Mutational analysis of an antibody Fv modelled against a nucleoside phosphorylase

The target was pyrimidine/purine nucleoside phosphorylase from Gammaproteobacteria: MPEINQYFDGQVVSIAYQGEHLATTVGVMQSGRYTFNTTQHETMSIIDGEVRVKFAQHTEFTRFSSGSQFQVEADSQFDIEVLRPSAYLCTYS

The starting Fv, numbered sequentially along each chain, was: VH: QVQLQQSGAEVKKPGESLKISCKGSGYTDNDYYLGWVRQMPGKGLEWMGIIFLDDSDSRYSPSFQGQVTISADKSISTAYMQWSSLKASDTAMYYCAREHDYPRRSGNYYIYLGYGIWGQGTMVTVSS VL: DIQMTQSPSTLSASVGDRVTITCRASQSISKRLAWYQQKPGKAPKLLIYQASTLQSGVPSRFSGSESGTEFTLTISSLQPDDFATYYCQQVYQLPWTFGQGTKLEIK

Predicted starting complex, target first:
Amino acid sequence: MPEINQYFDGQVVSIAYQGEHLATTVGVMQSGRYTFNTTQHETMSIIDGEVRVKFAQHTEFTRFSSGSQFQVEADSQFDIEVLRPSAYLCTYS
Amino acid sequence: QVQLQQSGAEVKKPGESLKISCKGSGYTDNDYYLGWVRQMPGKGLEWMGIIFLDDSDSRYSPSFQGQVTISADKSISTAYMQWSSLKASDTAMYYCAREHDYPRRSGNYYIYLGYGIWGQGTMVTVSS
Amino acid sequence: DIQMTQSPSTLSASVGDRVTITCRASQSISKRLAWYQQKPGKAPKLLIYQASTLQSGVPSRFSGSESGTEFTLTISSLQPDDFATYYCQQVYQLPWTFGQGTKLEIK
């Protein structure tokens, strides 16, 4: 069974696996607002949904919808507002 | 116990400005959205917008965008709604509310389940 | 924006009746729907969230259900205290629109 991870009291649930090139998670986030911390560089792809992201030291949110992606540096933090329940794929590098 | 206390009723004339307030109390931090809901006399509930108190990030219903200003002062756990020039059609009850009370023990997130905590309302009457 | 169409606008019923009120969403909203009760001169009160979960302190005669984009609030045996206006609200995506309300009148 692939590893199942839960975050934020189960509001974000992911399944982890070793992708062809990178460690990868696929997950679902309920609508809400979350603060994520990173230890590795992450590339986050929105498969189905709509989010707004405020990166560390930014003052504004940037909108990301289905088919878009963004990157976050290692050892960083970002705030994400999930505007409707959203599915994502995240790779770690 | 988390409570929302709104400012008192207002009687104003068209063209005047107004700022009403909603103060949160109890065990709270500023990691929540506070919403504003209008109810015109004899009418239903209208969602106006929200603000996240910690960073003053606000969103408006398209029907109210540009009509009012939502703001916050997190140092006193208070949100505001402000009109620069009132119209008679602004006569209504204005409620503030916060999203369904989720246990705050987990810290780094907030979810949208519905408005579980409501202020008592601020009646605004605008008449010539 | 998601429209919430609530019906009926007014409902007359007798104490003891089973009452249903419906809301139809203009698109799928999963279970992200809340129901409120409002009595004259009072702030709304949350009854149900996530379409079917009863808020703490709400009598068990209230229940919620959904089928596709249609959501129902049911009162299994109407009591005099249930005279009020009822609203649905989708909390799936901004703006969090309300239905127009159903006024429940006791015959």

All structures and outcomes reported here are computed predictions, and none was measured in the laboratory.

(1) The first variant changed VH serine 106 to tyrosine in CDR-H3, where the serine grazed target Asp9. It was predicted to match the parent sequence and was not kept. The tyrosine found no steady partner, and salt bridges gained elsewhere brought no evident benefit.

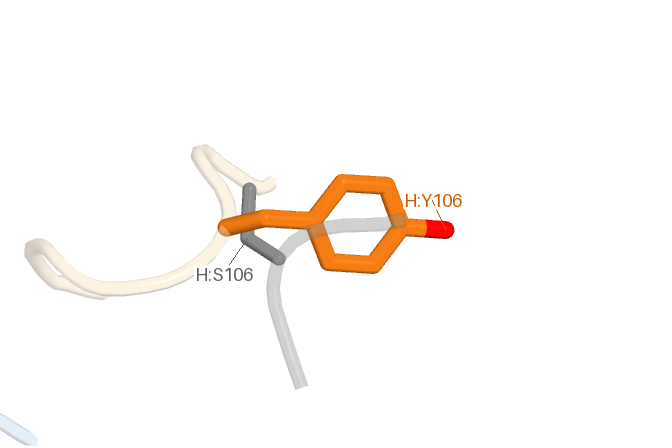
VH serine 106 to tyrosine, with no target residue near enough to draw; close-ups show old side chains gray, new ones orange and target residues blue. In every panel, a dashed line is a polar contact in that particular model; a bond that most other predictions lack is treated as absent in the text.

(2) This variant combined VH tyrosine 102 to lysine, VH tyrosine 112 to asparagine and VL tyrosine 92 to aspartate. VH Tyr102 had no steady contact, VH Tyr112 lay against target Ser31 and Gly32 and hydrogen-bonded to Glu81, and VL Tyr92 rested on target Pro85. Modelled with the target, the variant seemed a far weaker binder and was discarded. It could not be placed reliably, perhaps because two contacting rings had given way to small polar groups.

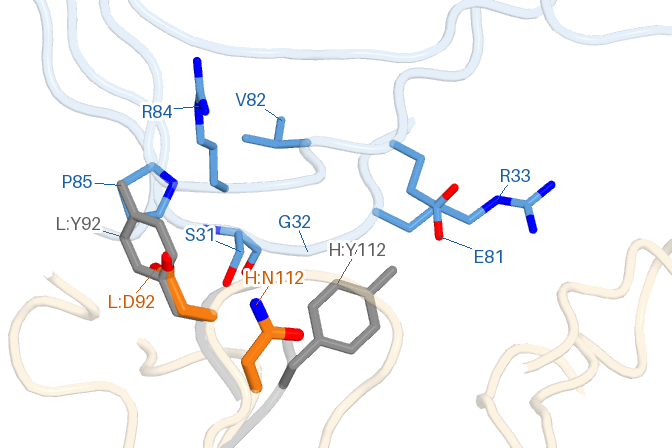
VH tyrosine 112 to asparagine and VL tyrosine 92 to aspartate, overlaid on the parent pose near target Ser31, Gly32, Glu81 and Pro85.

(3) VH serine 106 to asparagine revisited the position bordering target Asp9. The predicted interface became neither stronger nor weaker, and the parent sequence stood. Asparagine also made no lasting contact, suggesting that this position contributed little.

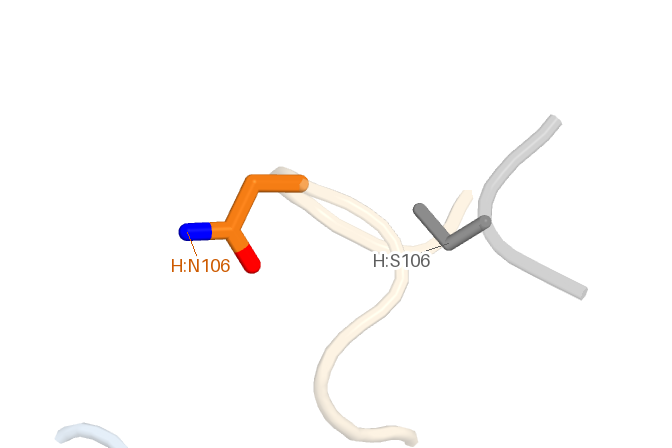
VH serine 106 to asparagine, with no target residue close enough to show.

(4) VH tyrosine 102 to isoleucine, tyrosine 109 to arginine and tyrosine 112 to leucine were introduced together. Besides the contacts of VH Tyr112, this put at stake those of VH Tyr109, which packed against target Phe8, Asp9, Gln11 and Tyr34 and hydrogen-bonded to Asp9. The set greatly underperformed the parent sequence in prediction and was dropped. No dependable pose emerged. Arginine may have suited that partly aromatic patch poorly, although its effect was not isolated.

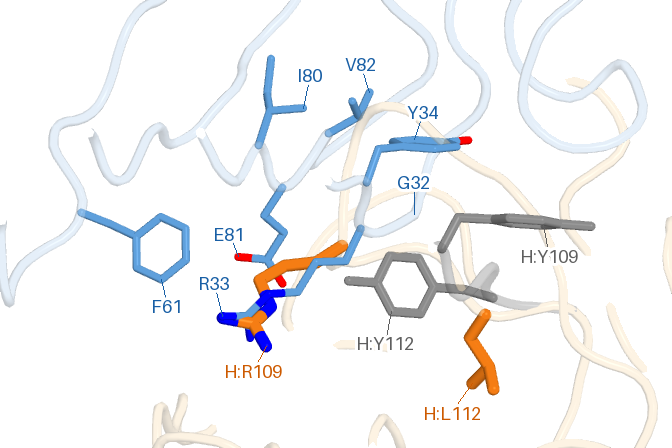
VH tyrosine 109 to arginine and tyrosine 112 to leucine, overlaid on the parent pose near target Gly32, Tyr34 and Glu81.

(5) VH isoleucine 111 to leucine altered a residue resting on target Gln11. The modelled variant seemed no different as a binder and was not retained. Leucine, similarly sized and nonpolar, kept that contact, while VH Phe52 shifted from target Arg33 to Arg52, Glu81 and Leu83.

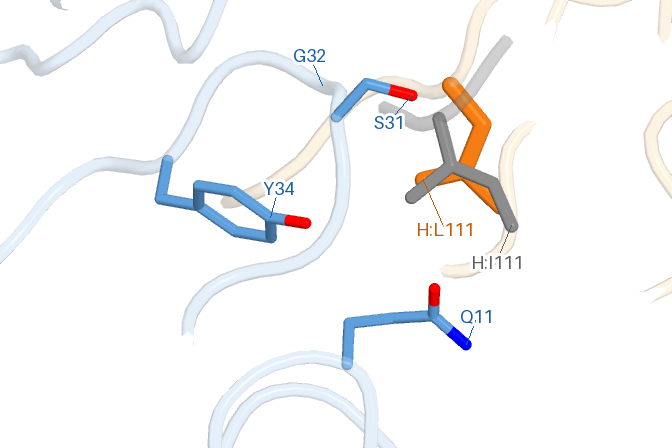
VH isoleucine 111 to leucine beside target Gln11 and Tyr34.

(6) VH tyrosine 110 to leucine accompanied VH tyrosine 112 to leucine. The former tyrosine shared a backbone hydrogen bond with target Arg33, and the latter contacted target Ser31, Gly32 and Glu81. Predicted interface strength was about unchanged, so the parent sequence remained. The backbone bond survived, as it needs no particular side chain, but VH Leu112 lost steady contact. That ring thus appeared dispensable here, pointing to the other mutations, or their combination, in variant 4.

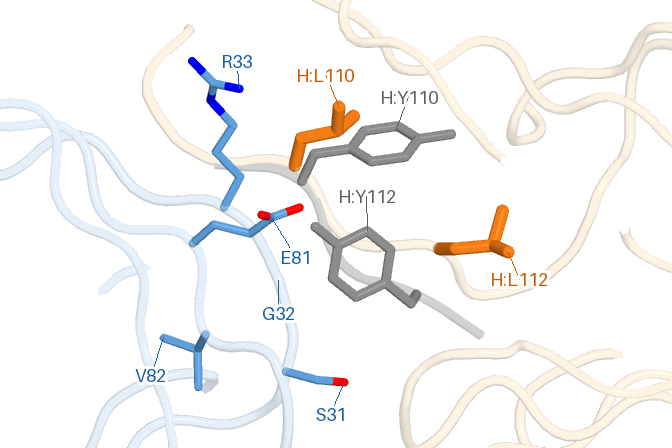
VH tyrosines 110 and 112 to leucine near target Gly32, Arg33 and Glu81.

(7) VH isoleucine 111 to phenylalanine, at the contact with target Gln11, was paired with VL leucine 94 to phenylalanine, where the leucine brushed target Leu83. The pair was predicted to underperform the parent sequence and was rejected. VH Phe111 still met target Gln11, but VH Tyr109 no longer did, and VL Phe94 only skimmed target Glu81 and Leu83. The bulkier VH residue may have crowded its neighbour, though either mutation could have been responsible.

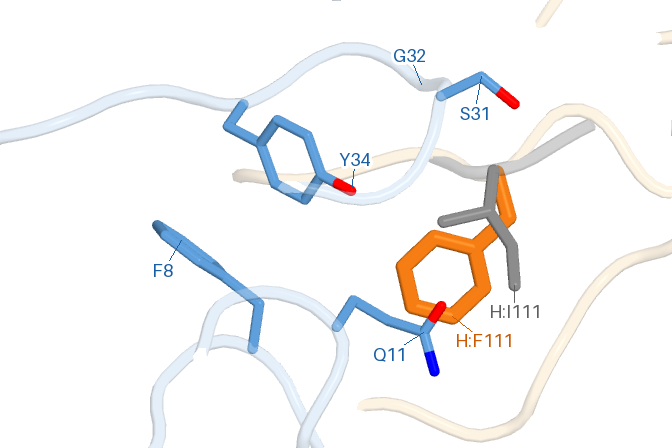
VH isoleucine 111 to phenylalanine among target Phe8, Gln11 and Tyr34.

(8) This variant carried VH phenylalanine 52 to methionine, VH aspartate 55 to serine and VL leucine 94 to serine. In CDR-H2, Phe52 had packed against target Arg33 and Asp55 had formed salt bridges with target Arg33 and Lys54, while VL Leu94 lay at the fringe. The modelled variant appeared a much weaker binder and was set aside. The methionine scarcely reached target Arg33 and both salt bridges disappeared. These losses probably outweighed a new backbone bond between VL Ser94 and target Leu83.

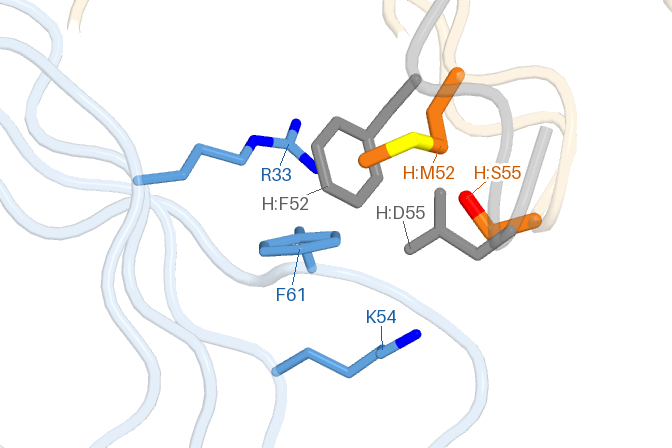
VH aspartate 55 to serine and phenylalanine 52 to methionine near target Arg33 and Lys54.

(9) VH arginine 59 to aspartate, asparagine 108 to tyrosine and isoleucine 111 to glutamine came next. The old residues had, respectively, pressed against the like-charged target Arg52, bonded to the backbone of target Thr35 and packed on target Gln11. The interface was predicted to be about as strong as before, and the set was not adopted. VH Asp59 paired with target Arg63 but approached Glu50, apparently exchanging one repulsion for another. VH Tyr108 kept the backbone bond and reached target Phe8, and VH Gln111 hydrogen-bonded to target Gln11.

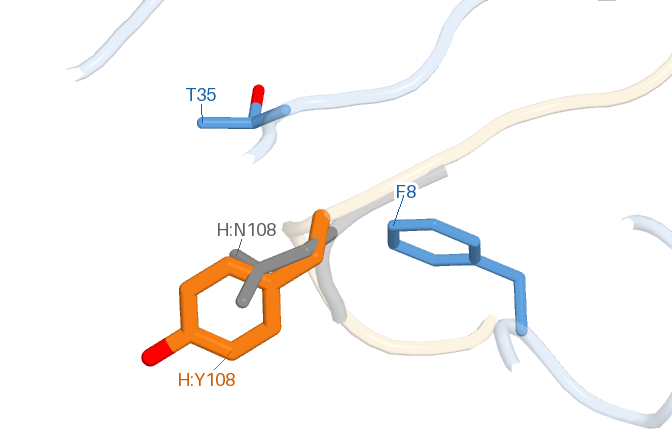
VH asparagine 108 to tyrosine beside target Phe8 and Thr35.

(10) VH phenylalanine 52 to tryptophan and VL tyrosine 92 to leucine replaced the rings lying on target Arg33 and Pro85, respectively. The pair outperformed the parent sequence in prediction and succeeded it. Both contacts persisted and VL Leu92 added a backbone hydrogen bond to target Ser31, although VH Tyr112 lifted off target Ser31 and Gly32. The smaller leucine may have let its loop settle closer, but the two contributions were not separated.

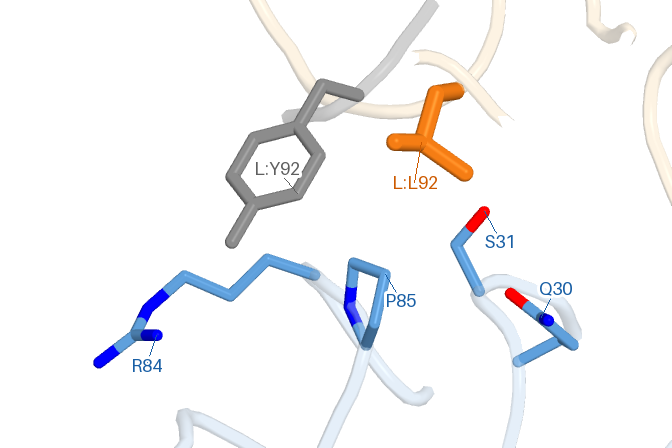
VL tyrosine 92 to leucine near target Ser31 and Pro85.

(11) VL arginine 32 to asparagine changed a CDR-L1 residue that hydrogen-bonded to target Gln11 and to both the side chain and backbone of Ser31. In the model the variant seemed a weaker binder, so arginine was kept. Asparagine made no steady contact, presumably being too short, and renewed contacts from VH Tyr112 did not compensate.

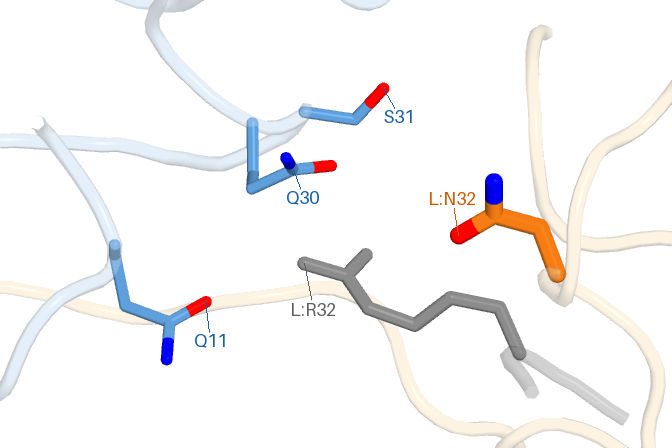
VL arginine 32 to asparagine facing target Gln11, Gln30 and Ser31.

(12) VH tyrosine 109 to valine altered only the residue spanning target Phe8, Asp9, Gln11 and Tyr34. The predicted interface became far weaker, and the mutation was discarded. Valine still touched target Phe8 and Tyr34 but lost Gln11 and Asp9, including the hydrogen bond. As variant 4 had hinted, the site seemed to need a broad ring with a polar tip.

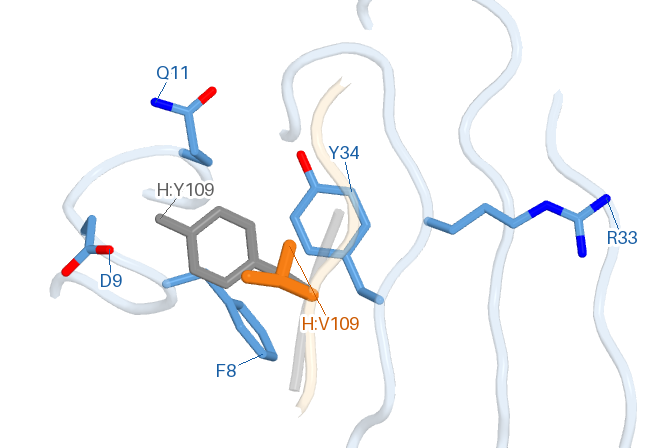
VH tyrosine 109 to valine among target Phe8, Asp9, Gln11 and Tyr34.

(13) VH leucine 34 to isoleucine, tryptophan 52 to phenylalanine and aspartate 57 to tyrosine were combined. The leucine had no steady contact, the tryptophan lay on target Arg33, and the aspartate formed a salt bridge with target Arg52. The set was predicted to outperform the parent sequence and was carried forward. VH Tyr57 packed against target Arg52 and Leu83 and hydrogen-bonded to Glu50, while VH Arg59 no longer sat close to target Arg52. Since VH Ile34 made no contact and the restored VH Phe52 only light ones, the tyrosine was the likeliest contributor, though it was not tested alone.

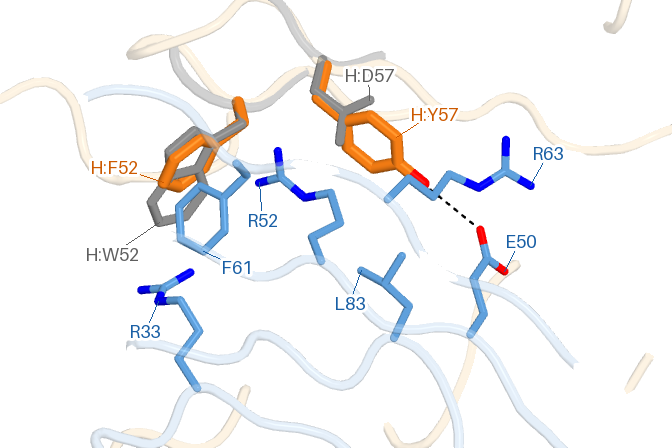
VH aspartate 57 to tyrosine and tryptophan 52 to phenylalanine, with the parent overlaid on the new pose near target Arg33, Glu50, Arg52 and Leu83.

(14) VH tyrosine 57 to threonine and VL leucine 92 to phenylalanine affected the contacts with target Glu50, Arg52 and Leu83 and with target Ser31 and Pro85, respectively. The modelled variant was seemingly a weaker binder and was not kept. Threonine packed against and hydrogen-bonded to target Arg52 but missed Glu50 and Leu83. Phenylalanine retained target Pro85 without the Ser31 bond, and the salt bridge from VH Glu99 to target Arg33 also vanished. Any of these losses could have mattered.

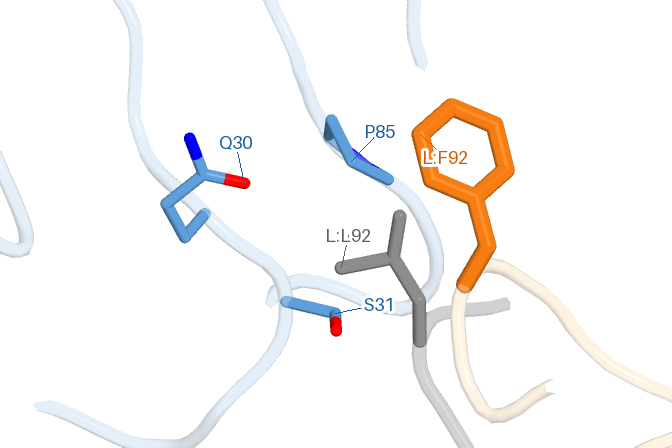
VL leucine 92 to phenylalanine near target Ser31 and Pro85.

(15) VH tyrosine 110 to serine replaced a residue that lay against target Arg33 and bonded to its backbone. The interface was predicted to become stronger, and this variant became the parent sequence. Serine kept the backbone bond and added another hydrogen bond to target Arg33, against which VH Phe52 packed again. Because leucine had brought no gain in variant 6, the benefit plausibly came from a small side chain bearing a hydroxyl.

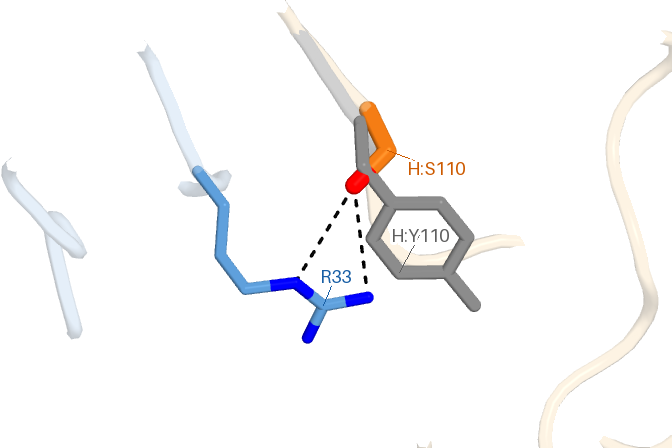
VH tyrosine 110 to serine beside target Arg33.

(16) VH isoleucine 111 to histidine and tyrosine 112 to arginine changed the residues contacting target Gln11 and target Ser31, Gly32 and Glu81, respectively. The pair was predicted to fall far below the parent sequence and was rejected. Histidine packed against and hydrogen-bonded to target Gln11, but arginine merely grazed target Glu81 and Leu83. VH Phe52 and Glu99 lost target Arg33, and VH Tyr109 lost target Gln11. A ring at VH 111 or added positive charge near target Arg33 may have unsettled the loop.

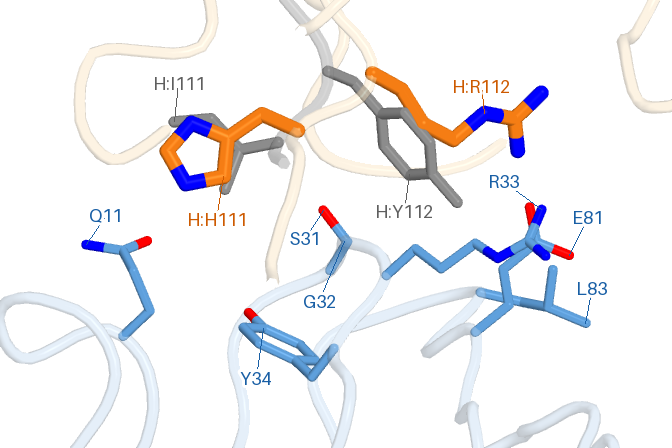
VH isoleucine 111 to histidine and tyrosine 112 to arginine near target Gln11, Arg33 and Glu81.

Variant 15 was the best overall, with a confidently modelled interface and far better predicted binding than the starting Fv. It retained VH leucine 34 to isoleucine, aspartate 57 to tyrosine and tyrosine 110 to serine, together with VL tyrosine 92 to leucine: VH: QVQLQQSGAEVKKPGESLKISCKGSGYTDNDYYIGWVRQMPGKGLEWMGIIFLDDSYSRYSPSFQGQVTISADKSISTAYMQWSSLKASDTAMYYCAREHDYPRRSGNYSIYLGYGIWGQGTMVTVSS VL: DIQMTQSPSTLSASVGDRVTITCRASQSISKRLAWYQQKPGKAPKLLIYQASTLQSGVPSRFSGSESGTEFTLTISSLQPDDFATYYCQQVLQLPWTFGQGTKLEIK

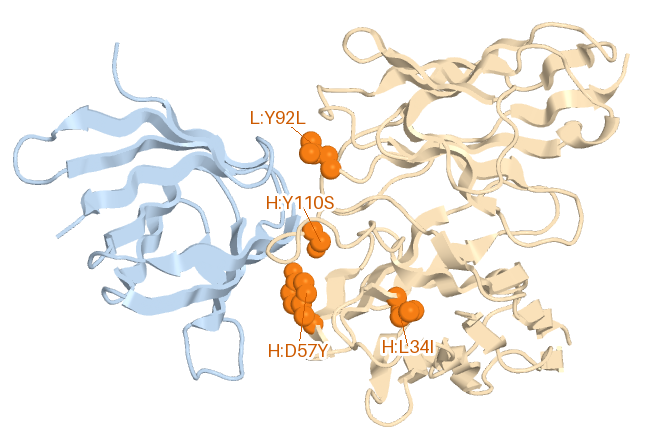
The final complex, with the target pale blue, the Fv pale orange and side chains that differ from the start as orange spheres.

The predictions favored a CDR-H3 that paired with the target backbone at Arg33 and Thr35, with tyrosine at VH 109 covering target Phe8, Asp9, Gln11 and Tyr34. Target Arg33 was best served by a small hydroxyl at VH 110, supported by an aromatic ring at VH 52 and a carboxylate at VH 99. Target Gln11 and Ser31 called for the long hydrogen-bond donor of VL Arg32. On evidence from combined mutations, the models also preferred tyrosine at VH 57 over target Arg52 and Leu83, an acid at VH 55 near the target's basic residues, and leucine at VL 92 against target Pro85. They disfavored shortening VH Tyr109 or VL Arg32 and, less certainly, rings at VH 111, asparagine or arginine at VH 112, and aspartate at VL 92.